The binder covers a patch of a bacterial DUF4258 domain-containing protein where a helix rich in positive side chains lies beside strands and loops bearing several tyrosines. It is a 74-residue minibinder and meets this surface with its second and third helices. All structures here, and all verdicts on binding, come from computation and not from experiment.

Target sequence: MGEFEFSRHAFKRAVERNISEIEIRAAGAHARIIEDYPDDKYSPSCLLLGFTEQRRPLHLQVSCADSALVKIITLYEPDSNKWIDSSRRR

Starting binder: SYREIERRRREAVRIARRAAADPDAEPEEFIYLIQLLEDLYEEALSKGFDIEGIEARFDAAMDLVEDLLIALRQ

Predicted structure:
């Protein structure tokens, strides 16, 4: 599992959404890719799904420009009222 | 230059709002703009631009694009 780098903006949004660094690392440790964007105009990226120790689902949009260090572009808790299996069907 | 950085920030916002009006917009339309805006802000910092409003403008721009992306995924 690679290391995660938090951009200043991504960290600001995490604080606003009450998502701790510990929760992000826990979700990232076993995250799986649910959408892949290898042809992104800026750099290859993907959407990850992971869960905190308390089973809180997190979506992590990440850049994989450096295989050893994954940069978090943005993160949020998906709306559990809008879908069931945490990967969007629609 | 500072002026060019701000021009590019405004252009990114305009592109995002235009994409949001398109019913066929896809996540790729917004993801790269978030990455671009982050790099533009980092460029401004590296050049020593010490304007407190610039951070707020870039945060607002990135928040807007991110919120549009999230809304598309709902």
């Amino acid at each position: 599992m690679g290391e995660f780098e938090f951009s200043r903006h991504a960290f600001k949004r995490a604080v606003e959404r009450n998502i701790s660094e510990i929760e992000i690392r826990a979700a990232g440790a076993h995250a799986r890719i649910i959408e892949d964007y290898p042809d992104d105009k800026y750099s290859p990226s993907c959407l990850l799904l992971g869960f905190t120790e308390q089973r809180r689902p997190l979506h992590l949009q990440v850049s994989c420009a450096d295989s050893a260090l994954v940069k978090i572009i943005t993160l949020y808790e998906p709306d559990s009222n809008k879908w069931i299996d945490s990967s969007r069907r629609r | 230059s500072y002026r060019e950085i701000e021009r590019r920030r405004r252009e990114a916002v305009r592109i995002a709002r235009r994409a949001a009006a398109d019913p066929d917009a896809e996540p790729e339309e917004f993801i790269y703009l978030i990455q671009l805006l982050e790099d533009l802000y980092e460029e401004a910092l590296s050049k020593g631009f010490d304007i407190e409003g610039i951070e707020a403008r870039f945060d607002a721009a990135m928040d807007l694009v991110e919120d549009l992306l999230i809304a598309l995924r709902q």

Mutations are always in the binder, and residues belonging to the target are identified as such.

## Trial 1: Glu28Asp and Leu36Met

With Glu28Asp and Leu36Met, predicted binding is essentially unchanged. The shorter acid at 28 still rests against target Tyr37, and methionine lies against target Tyr42 as leucine does. Both substitutions are conservative and keep their partners. The starting binder remains the best design so far.

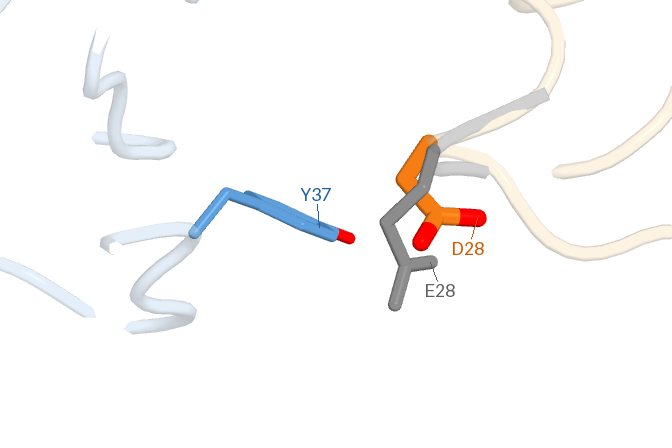
Glu28Asp beside target Tyr37, with the old side chain in gray, the new one in orange and target residues in blue. In every panel, a dashed line is a polar contact in that particular model; the discussion ignores those that don't recur across predictions.

## Trial 2: Gln35Glu

Gln35Glu is predicted to be tolerated, without a gain, and is not kept. Glutamine hydrogen-bonds to target Asp40 and Ser43 and packs against target Tyr42 and Ile73. Glutamate has nearly the same shape and retains all but the bond to target Asp40, now a neighbour of like charge. The preserved fit may explain why that repulsion costs so little.

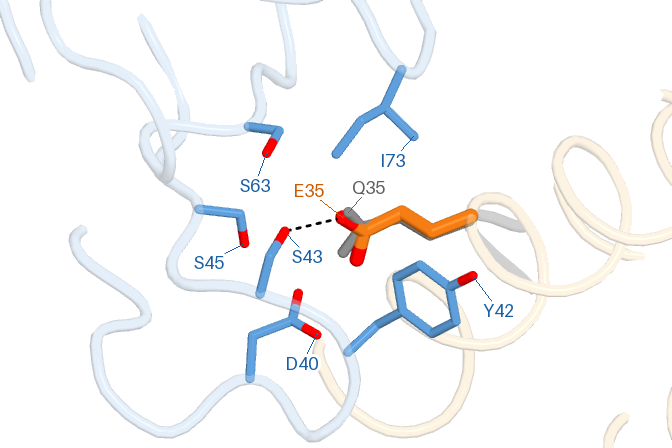
Gln35Glu with target Asp40, Tyr42, Ser43 and Ile73.

## Trial 3: Tyr32Phe and Arg73Trp

Predicted affinity falls with Tyr32Phe and Arg73Trp, and both are dropped. Phe32 stays against target Lys41 and also touches target Tyr42. Arg73, near the end of the third helix, forms a salt bridge with target Glu35 and hydrogen bonds with target Tyr37, Gln61 and Tyr76. Tryptophan packs more widely but, of these polar links, keeps only the one to target Tyr37. Either mutation could be responsible.

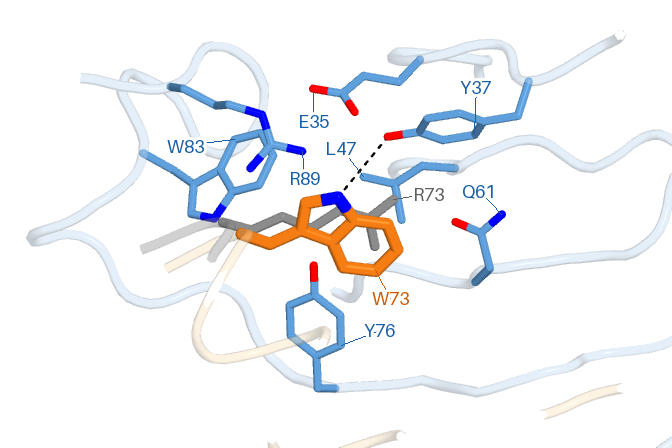
Arg73Trp with target Glu35, Tyr37, Gln61 and Tyr76.

## Trial 4: Glu38Arg and Gln74Arg

Glu38Arg and Gln74Arg leave predicted binding about where it was. Glu38 sits against target Ser7, whereas arginine only grazes the region around target Lys71 and Ile73. At the binder's tail, Arg74 settles against target Asp79, which glutamine hardly reaches. Neither arginine forms a salt bridge, and neither is retained.

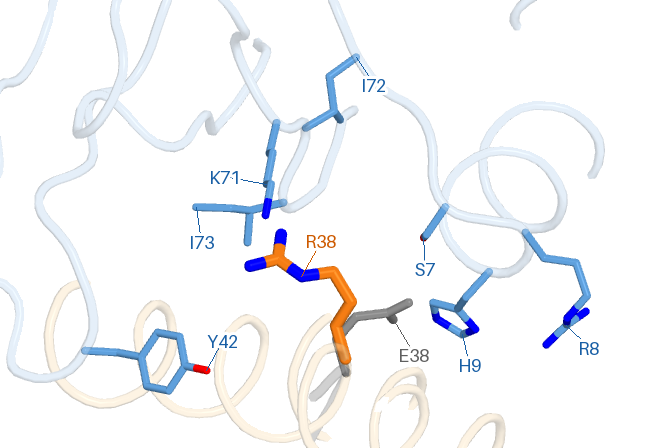
Glu38Arg with target Ser7, Tyr42, Lys71 and Ile73.

## Trial 5: Glu38Leu and Glu66Asp

The modelled interaction gets stronger with Glu38Leu and Glu66Asp. Leucine keeps the contact with target Ser7 and adds target Ile73, a natural partner for a nonpolar side chain. Asp66 preserves glutamate's hydrogen bond to target His9 and salt bridge to target Arg13, while gaining a hydrogen bond to target Thr74 and a salt bridge to target Arg17. Both changes look plausible, though their contributions cannot be separated. This becomes the best design so far.

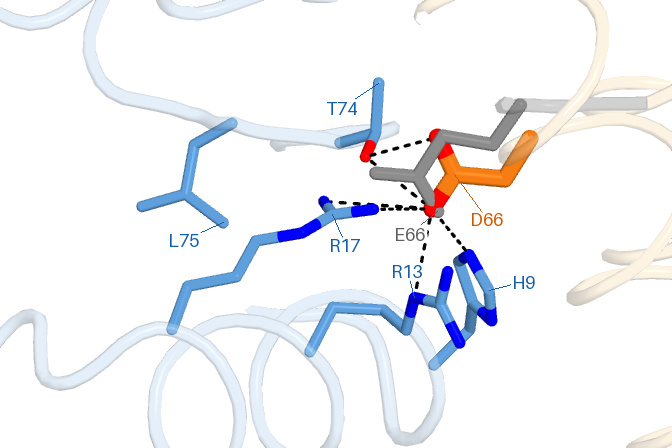
Glu66Asp with target His9, Arg13, Arg17 and Thr74.

## Trial 6: Asp39Val

Asp39Val is predicted to be severely damaging and is discarded. Asp39, on the second helix, both leans on and hydrogen-bonds to target Tyr42. Valine is similar in size but its side chain cannot hydrogen-bond, so losing that link is a likely cause. The variant has no reliable modelled position on the target, leaving its contacts unknown.

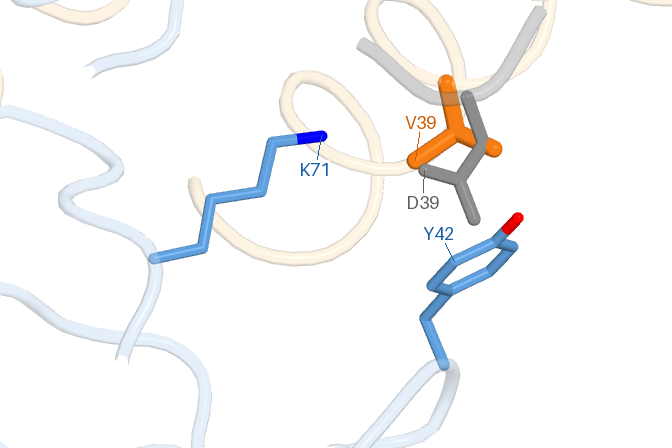
Asp39Val laid onto the earlier design's pose, with target Tyr42 and Lys71.

## Trial 7: Asp39Glu and Asp59Arg

Predicted binding is weaker with Asp39Glu and Asp59Arg, so the pair is set aside. The longer Glu39 still touches target Tyr42 but loses the hydrogen bond. Arg59 replaces a salt bridge to target Arg8 with a positive charge close to target Lys12, and binder Glu55 loses its own bridge to target Arg8. Both the lost bond and the charge reversal could contribute.

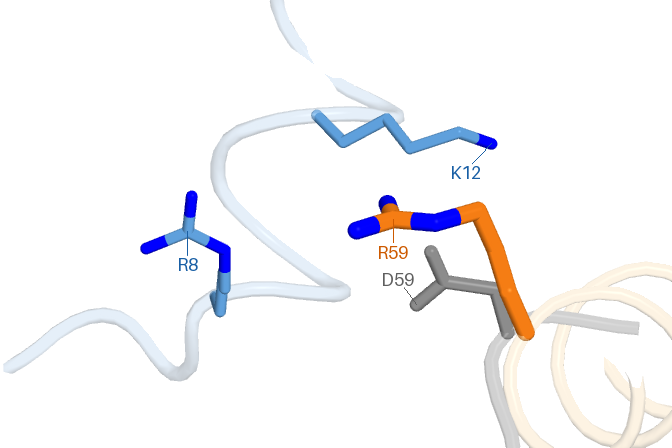
Asp59Arg with target Arg8 and Lys12.

## Trial 8: Asp66Leu and Gln74Lys

With Asp66Leu and Gln74Lys, predicted affinity falls sharply, and neither is kept. Leucine rests against target Arg13, Thr74 and Tyr76 but cannot reproduce aspartate's salt bridges or hydrogen bonds. Lys74 touches target Lys82 and gives up glutamine's bonds to that residue and to the backbone of target Asp79. Removing an acid from between target arginines is the likelier culprit, although it is not tested alone.

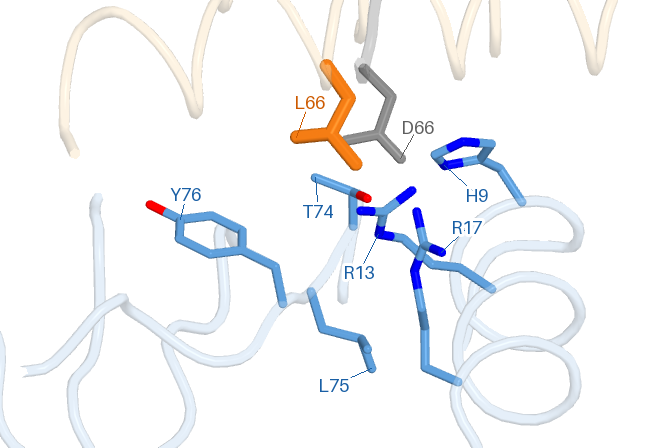
Asp66Leu with target His9, Arg13, Arg17, Thr74 and Tyr76.

## Trial 9: Arg73Leu

Arg73Leu is predicted to be tolerated, with no clear benefit, and the arginine stays. Leucine loses the salt bridge to target Glu35 and the side-chain hydrogen bonds, and simply lies against target Tyr76. Nearby, binder Ala71 gains a backbone hydrogen bond to target Lys82. Arginine's impressive network thus appears replaceable, perhaps because exposed polar groups are served almost as well by water.

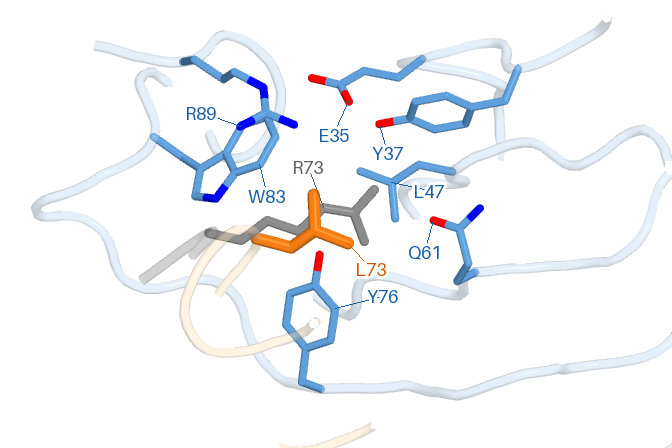
Arg73Leu with target Glu35, Tyr37, Gln61 and Tyr76.

## Trial 10: Leu38Met and Met62Lys

Leu38Met with Met62Lys greatly reduces predicted binding, and both are rejected. Before the change, Leu38 lies against target Ser7 and Ile73, and Met62 against target His9. Afterwards the binder cannot be placed with confidence. Methionine keeps position 38 nonpolar, so suspicion falls more on lysine, which brings positive charge to an already basic helix of the target.

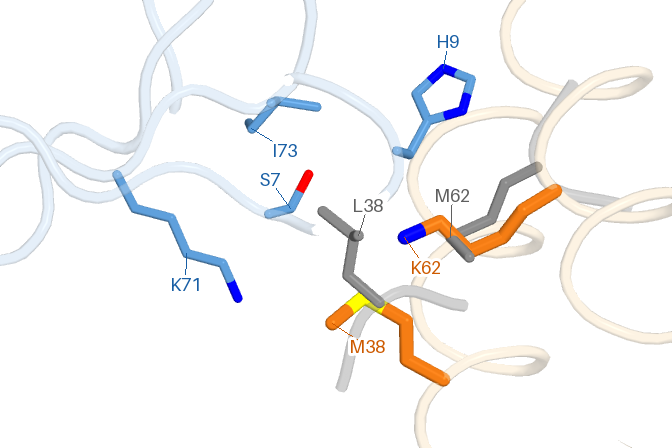
Met62Lys and Leu38Met with target Ser7, His9, Lys71 and Ile73.

## Trial 11: Tyr41Asp

The modelled interaction gets much weaker with Tyr41Asp, which is dropped. Tyr41 lies against target Arg8, and the aspartate variant yields no dependable complex. An acid might seem a good partner for arginine, but it lacks the reach and broad surface of an aromatic ring. That surface may be what matters here, or tyrosine may help support the binder's own fold.

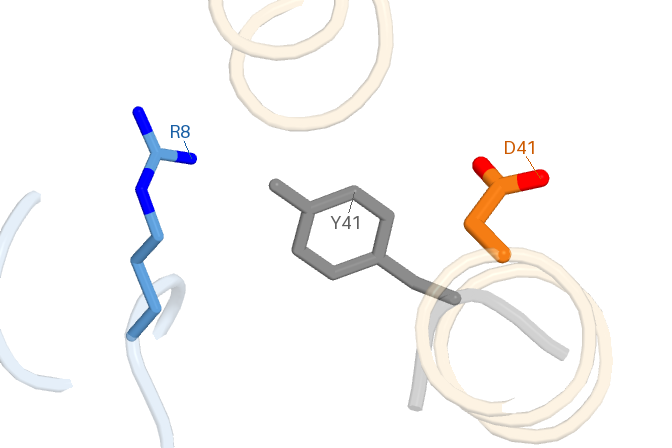
Tyr41Asp laid onto the earlier design's pose, with target Arg8.

## Trial 12: Met62Gln

Met62Gln is predicted to be very damaging and goes no further. Methionine packs against the ring of target His9; with glutamine, the binder's placement becomes uncertain. Because the side chains are similar in length and both uncharged, this single mutation suggests that position 62 needs to be nonpolar. That would also fit the result with lysine.

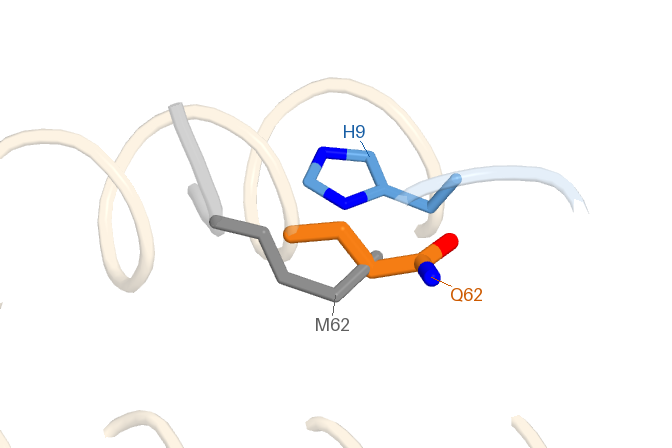
Met62Gln with target His9.

## Trial 13: Gln35Val and Met62Gln

Predicted binding is far weaker with Gln35Val and Met62Gln, and the pair is discarded. Valine cannot supply glutamine's hydrogen bonds to target Asp40, Ser63 and the backbone of target Ser43, and Gln62 again removes the nonpolar partner of target His9. No trustworthy arrangement emerges. Since Met62Gln has this effect alone, the trial says little about valine.

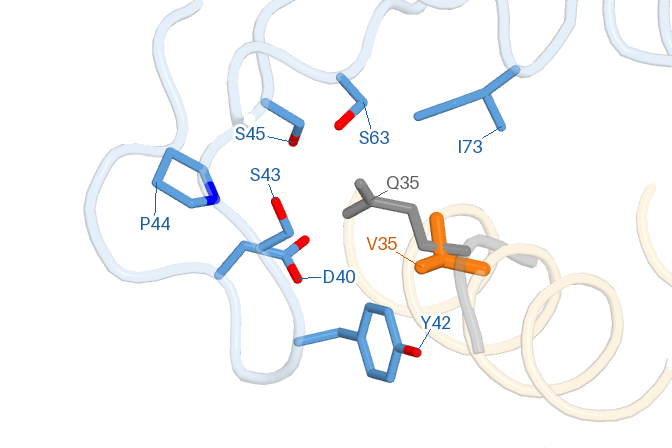
Gln35Val laid onto the earlier design's pose, with target Asp40, Tyr42, Ser43 and Ser63.

## Trial 14: Gln35Phe and Gln74Met

Gln35Phe and Gln74Met reduce predicted binding, so both glutamines remain. Phenylalanine contacts target Tyr42, Ile73 and the surrounding serines but makes none of glutamine's hydrogen bonds. Met74 only brushes target Asp79 and Lys82, to which Gln74 is bonded. Each mutation trades a polar side chain for a nonpolar one among polar neighbours, which may explain the decline.

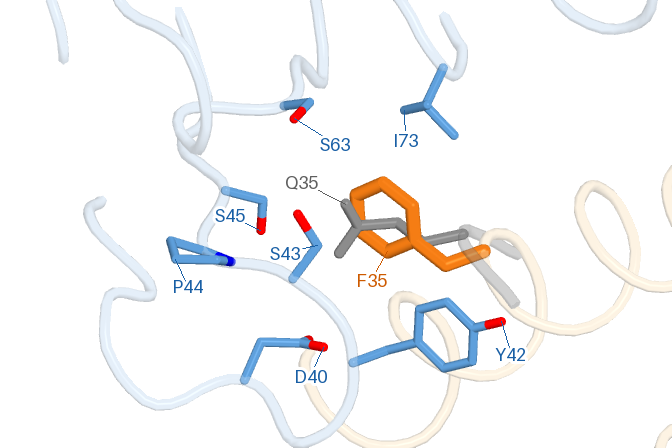
Gln35Phe with target Tyr42, Ser43, Ser45, Ser63 and Ile73.

## Trial 15: Leu38Ile

Predicted affinity rises with Leu38Ile. Isoleucine holds on to leucine's contacts with target Ser7 and Ile73 and also reaches target His9. The two side chains are isomers, so the gain probably comes from shape: branching closer to the backbone seems to suit this spot. Ile38 joins Asp66 in the best design so far.

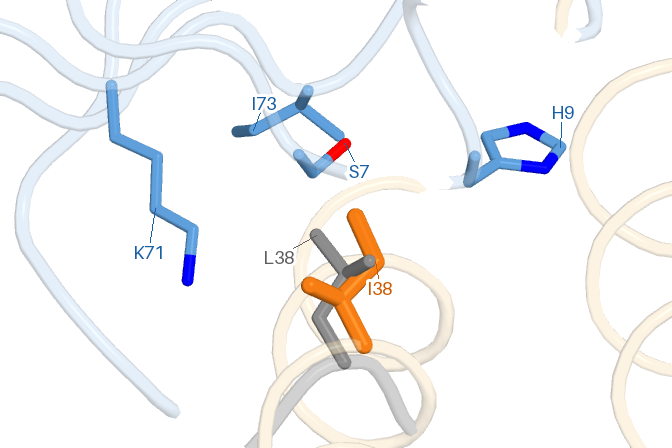
Leu38Ile with target Ser7, His9 and Ile73.

## Trial 16: Asp39Glu and Asp66Ser

Asp39Glu with Asp66Ser makes the modelled interaction far weaker, and both aspartates stay. Glu39 keeps the salt bridge that Asp39 now makes with target Lys71 but again loses the hydrogen bond to target Tyr42. Ser66 retains the hydrogen bonds to target His9 and Thr74 but cannot form salt bridges with target Arg13 and Arg17. This hints that charge matters at 66, though Glu39 may share the blame.

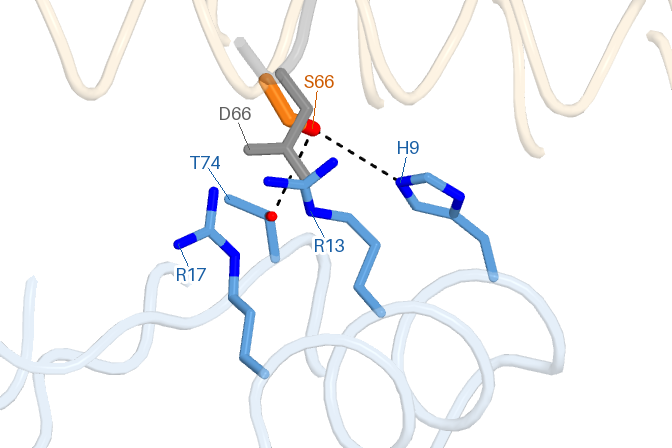
Asp66Ser with target His9, Arg13, Arg17 and Thr74.

## Trial 17: Asp63Glu and Arg73Tyr

Predicted binding is reduced by Asp63Glu and Arg73Tyr, and neither is carried forward. Glu63 loses aspartate's salt bridges to target Lys12 and Arg13 while remaining near the like-charged target Glu16. Tyr73 keeps hydrogen bonds to target Tyr37 and Gln61 but loses the bridge to target Glu35. As leucine gives up that bridge harmlessly, position 63 is a reasonable suspect, though the bulkier ring could also contribute.

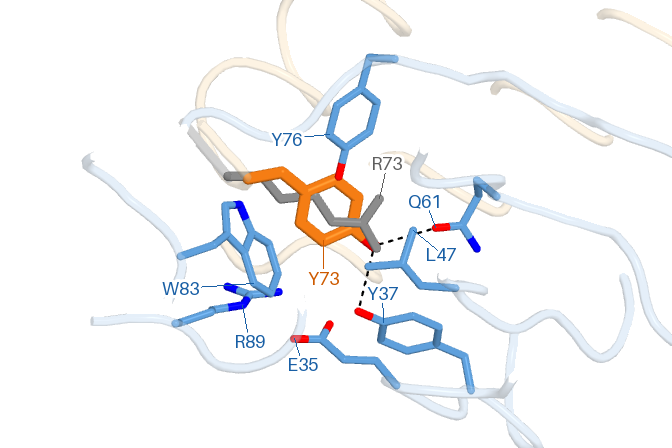
Arg73Tyr with target Glu35, Tyr37, Gln61 and Tyr76.

## Trial 18: Met62Leu and Arg73Phe

Met62Leu and Arg73Phe are together predicted to be advantageous, and both are kept. Leucine preserves the nonpolar contact with target His9. Phe73 gives up arginine's side-chain interactions, including its unfavorable closeness to target Arg89, and instead bonds to that residue through its own backbone. Elsewhere, binder Glu29 gains a salt bridge to target Lys41, and binder Ala71 a backbone bond to target Lys82. The contacts do not clearly explain the gain or assign it to either mutation.

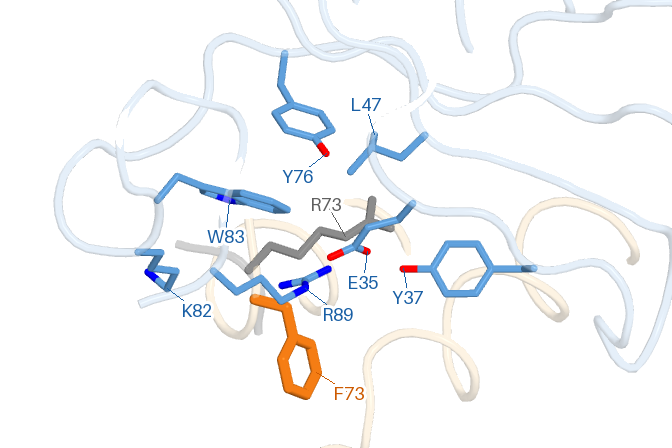
Arg73Phe with target Glu35, Tyr37, Tyr76 and Arg89.

## What this target wants

The best design overall carries Glu38Ile, Met62Leu, Glu66Asp and Arg73Phe. Its predicted binding is far stronger than that of the starting binder, and its interface is modelled with confidence.

Final binder: SYREIERRRREAVRIARRAAADPDAEPEEFIYLIQLLIDLYEEALSKGFDIEGIEARFDAALDLVDDLLIALFQ

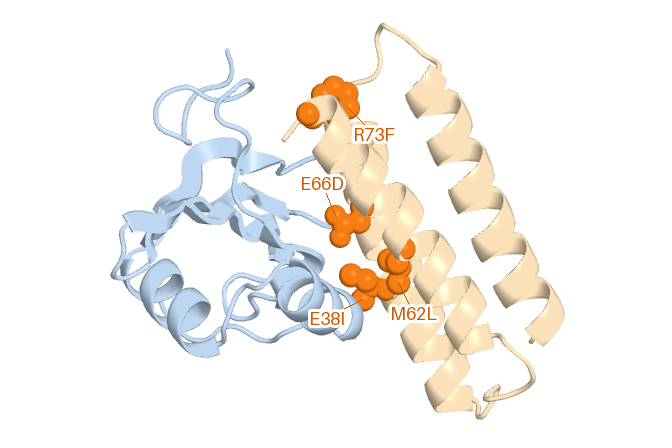
The whole final complex, with the target in pale blue, the binder in pale orange and the side chains that differ from the start as orange spheres.

The predictions favor acids along the binder's third helix, facing the target's basic helix. Asp66 reaches target His9, Arg13, Arg17 and Thr74, supported by binder Glu55, Asp63 and Asp67. They also favor nonpolar side chains beside target His9: isoleucine at 38, and leucine or methionine at 62.

On the second helix, the models prefer an aspartate at 39 that can bond to target Tyr42, and tyrosine at 41 against target Arg8. Position 35 accepts glutamine or glutamate among the target's polar groups. Position 73 is more permissive and does not need arginine's salt bridge, while 28 and 36 accept conservative changes.

The clearest things to avoid, by these predictions, are a polar side chain at 62, valine at 39 and aspartate at 41. Evidence from paired mutations also argues against removing the charge at 66, reversing it at 59, or lengthening the aspartates at 39 and 63.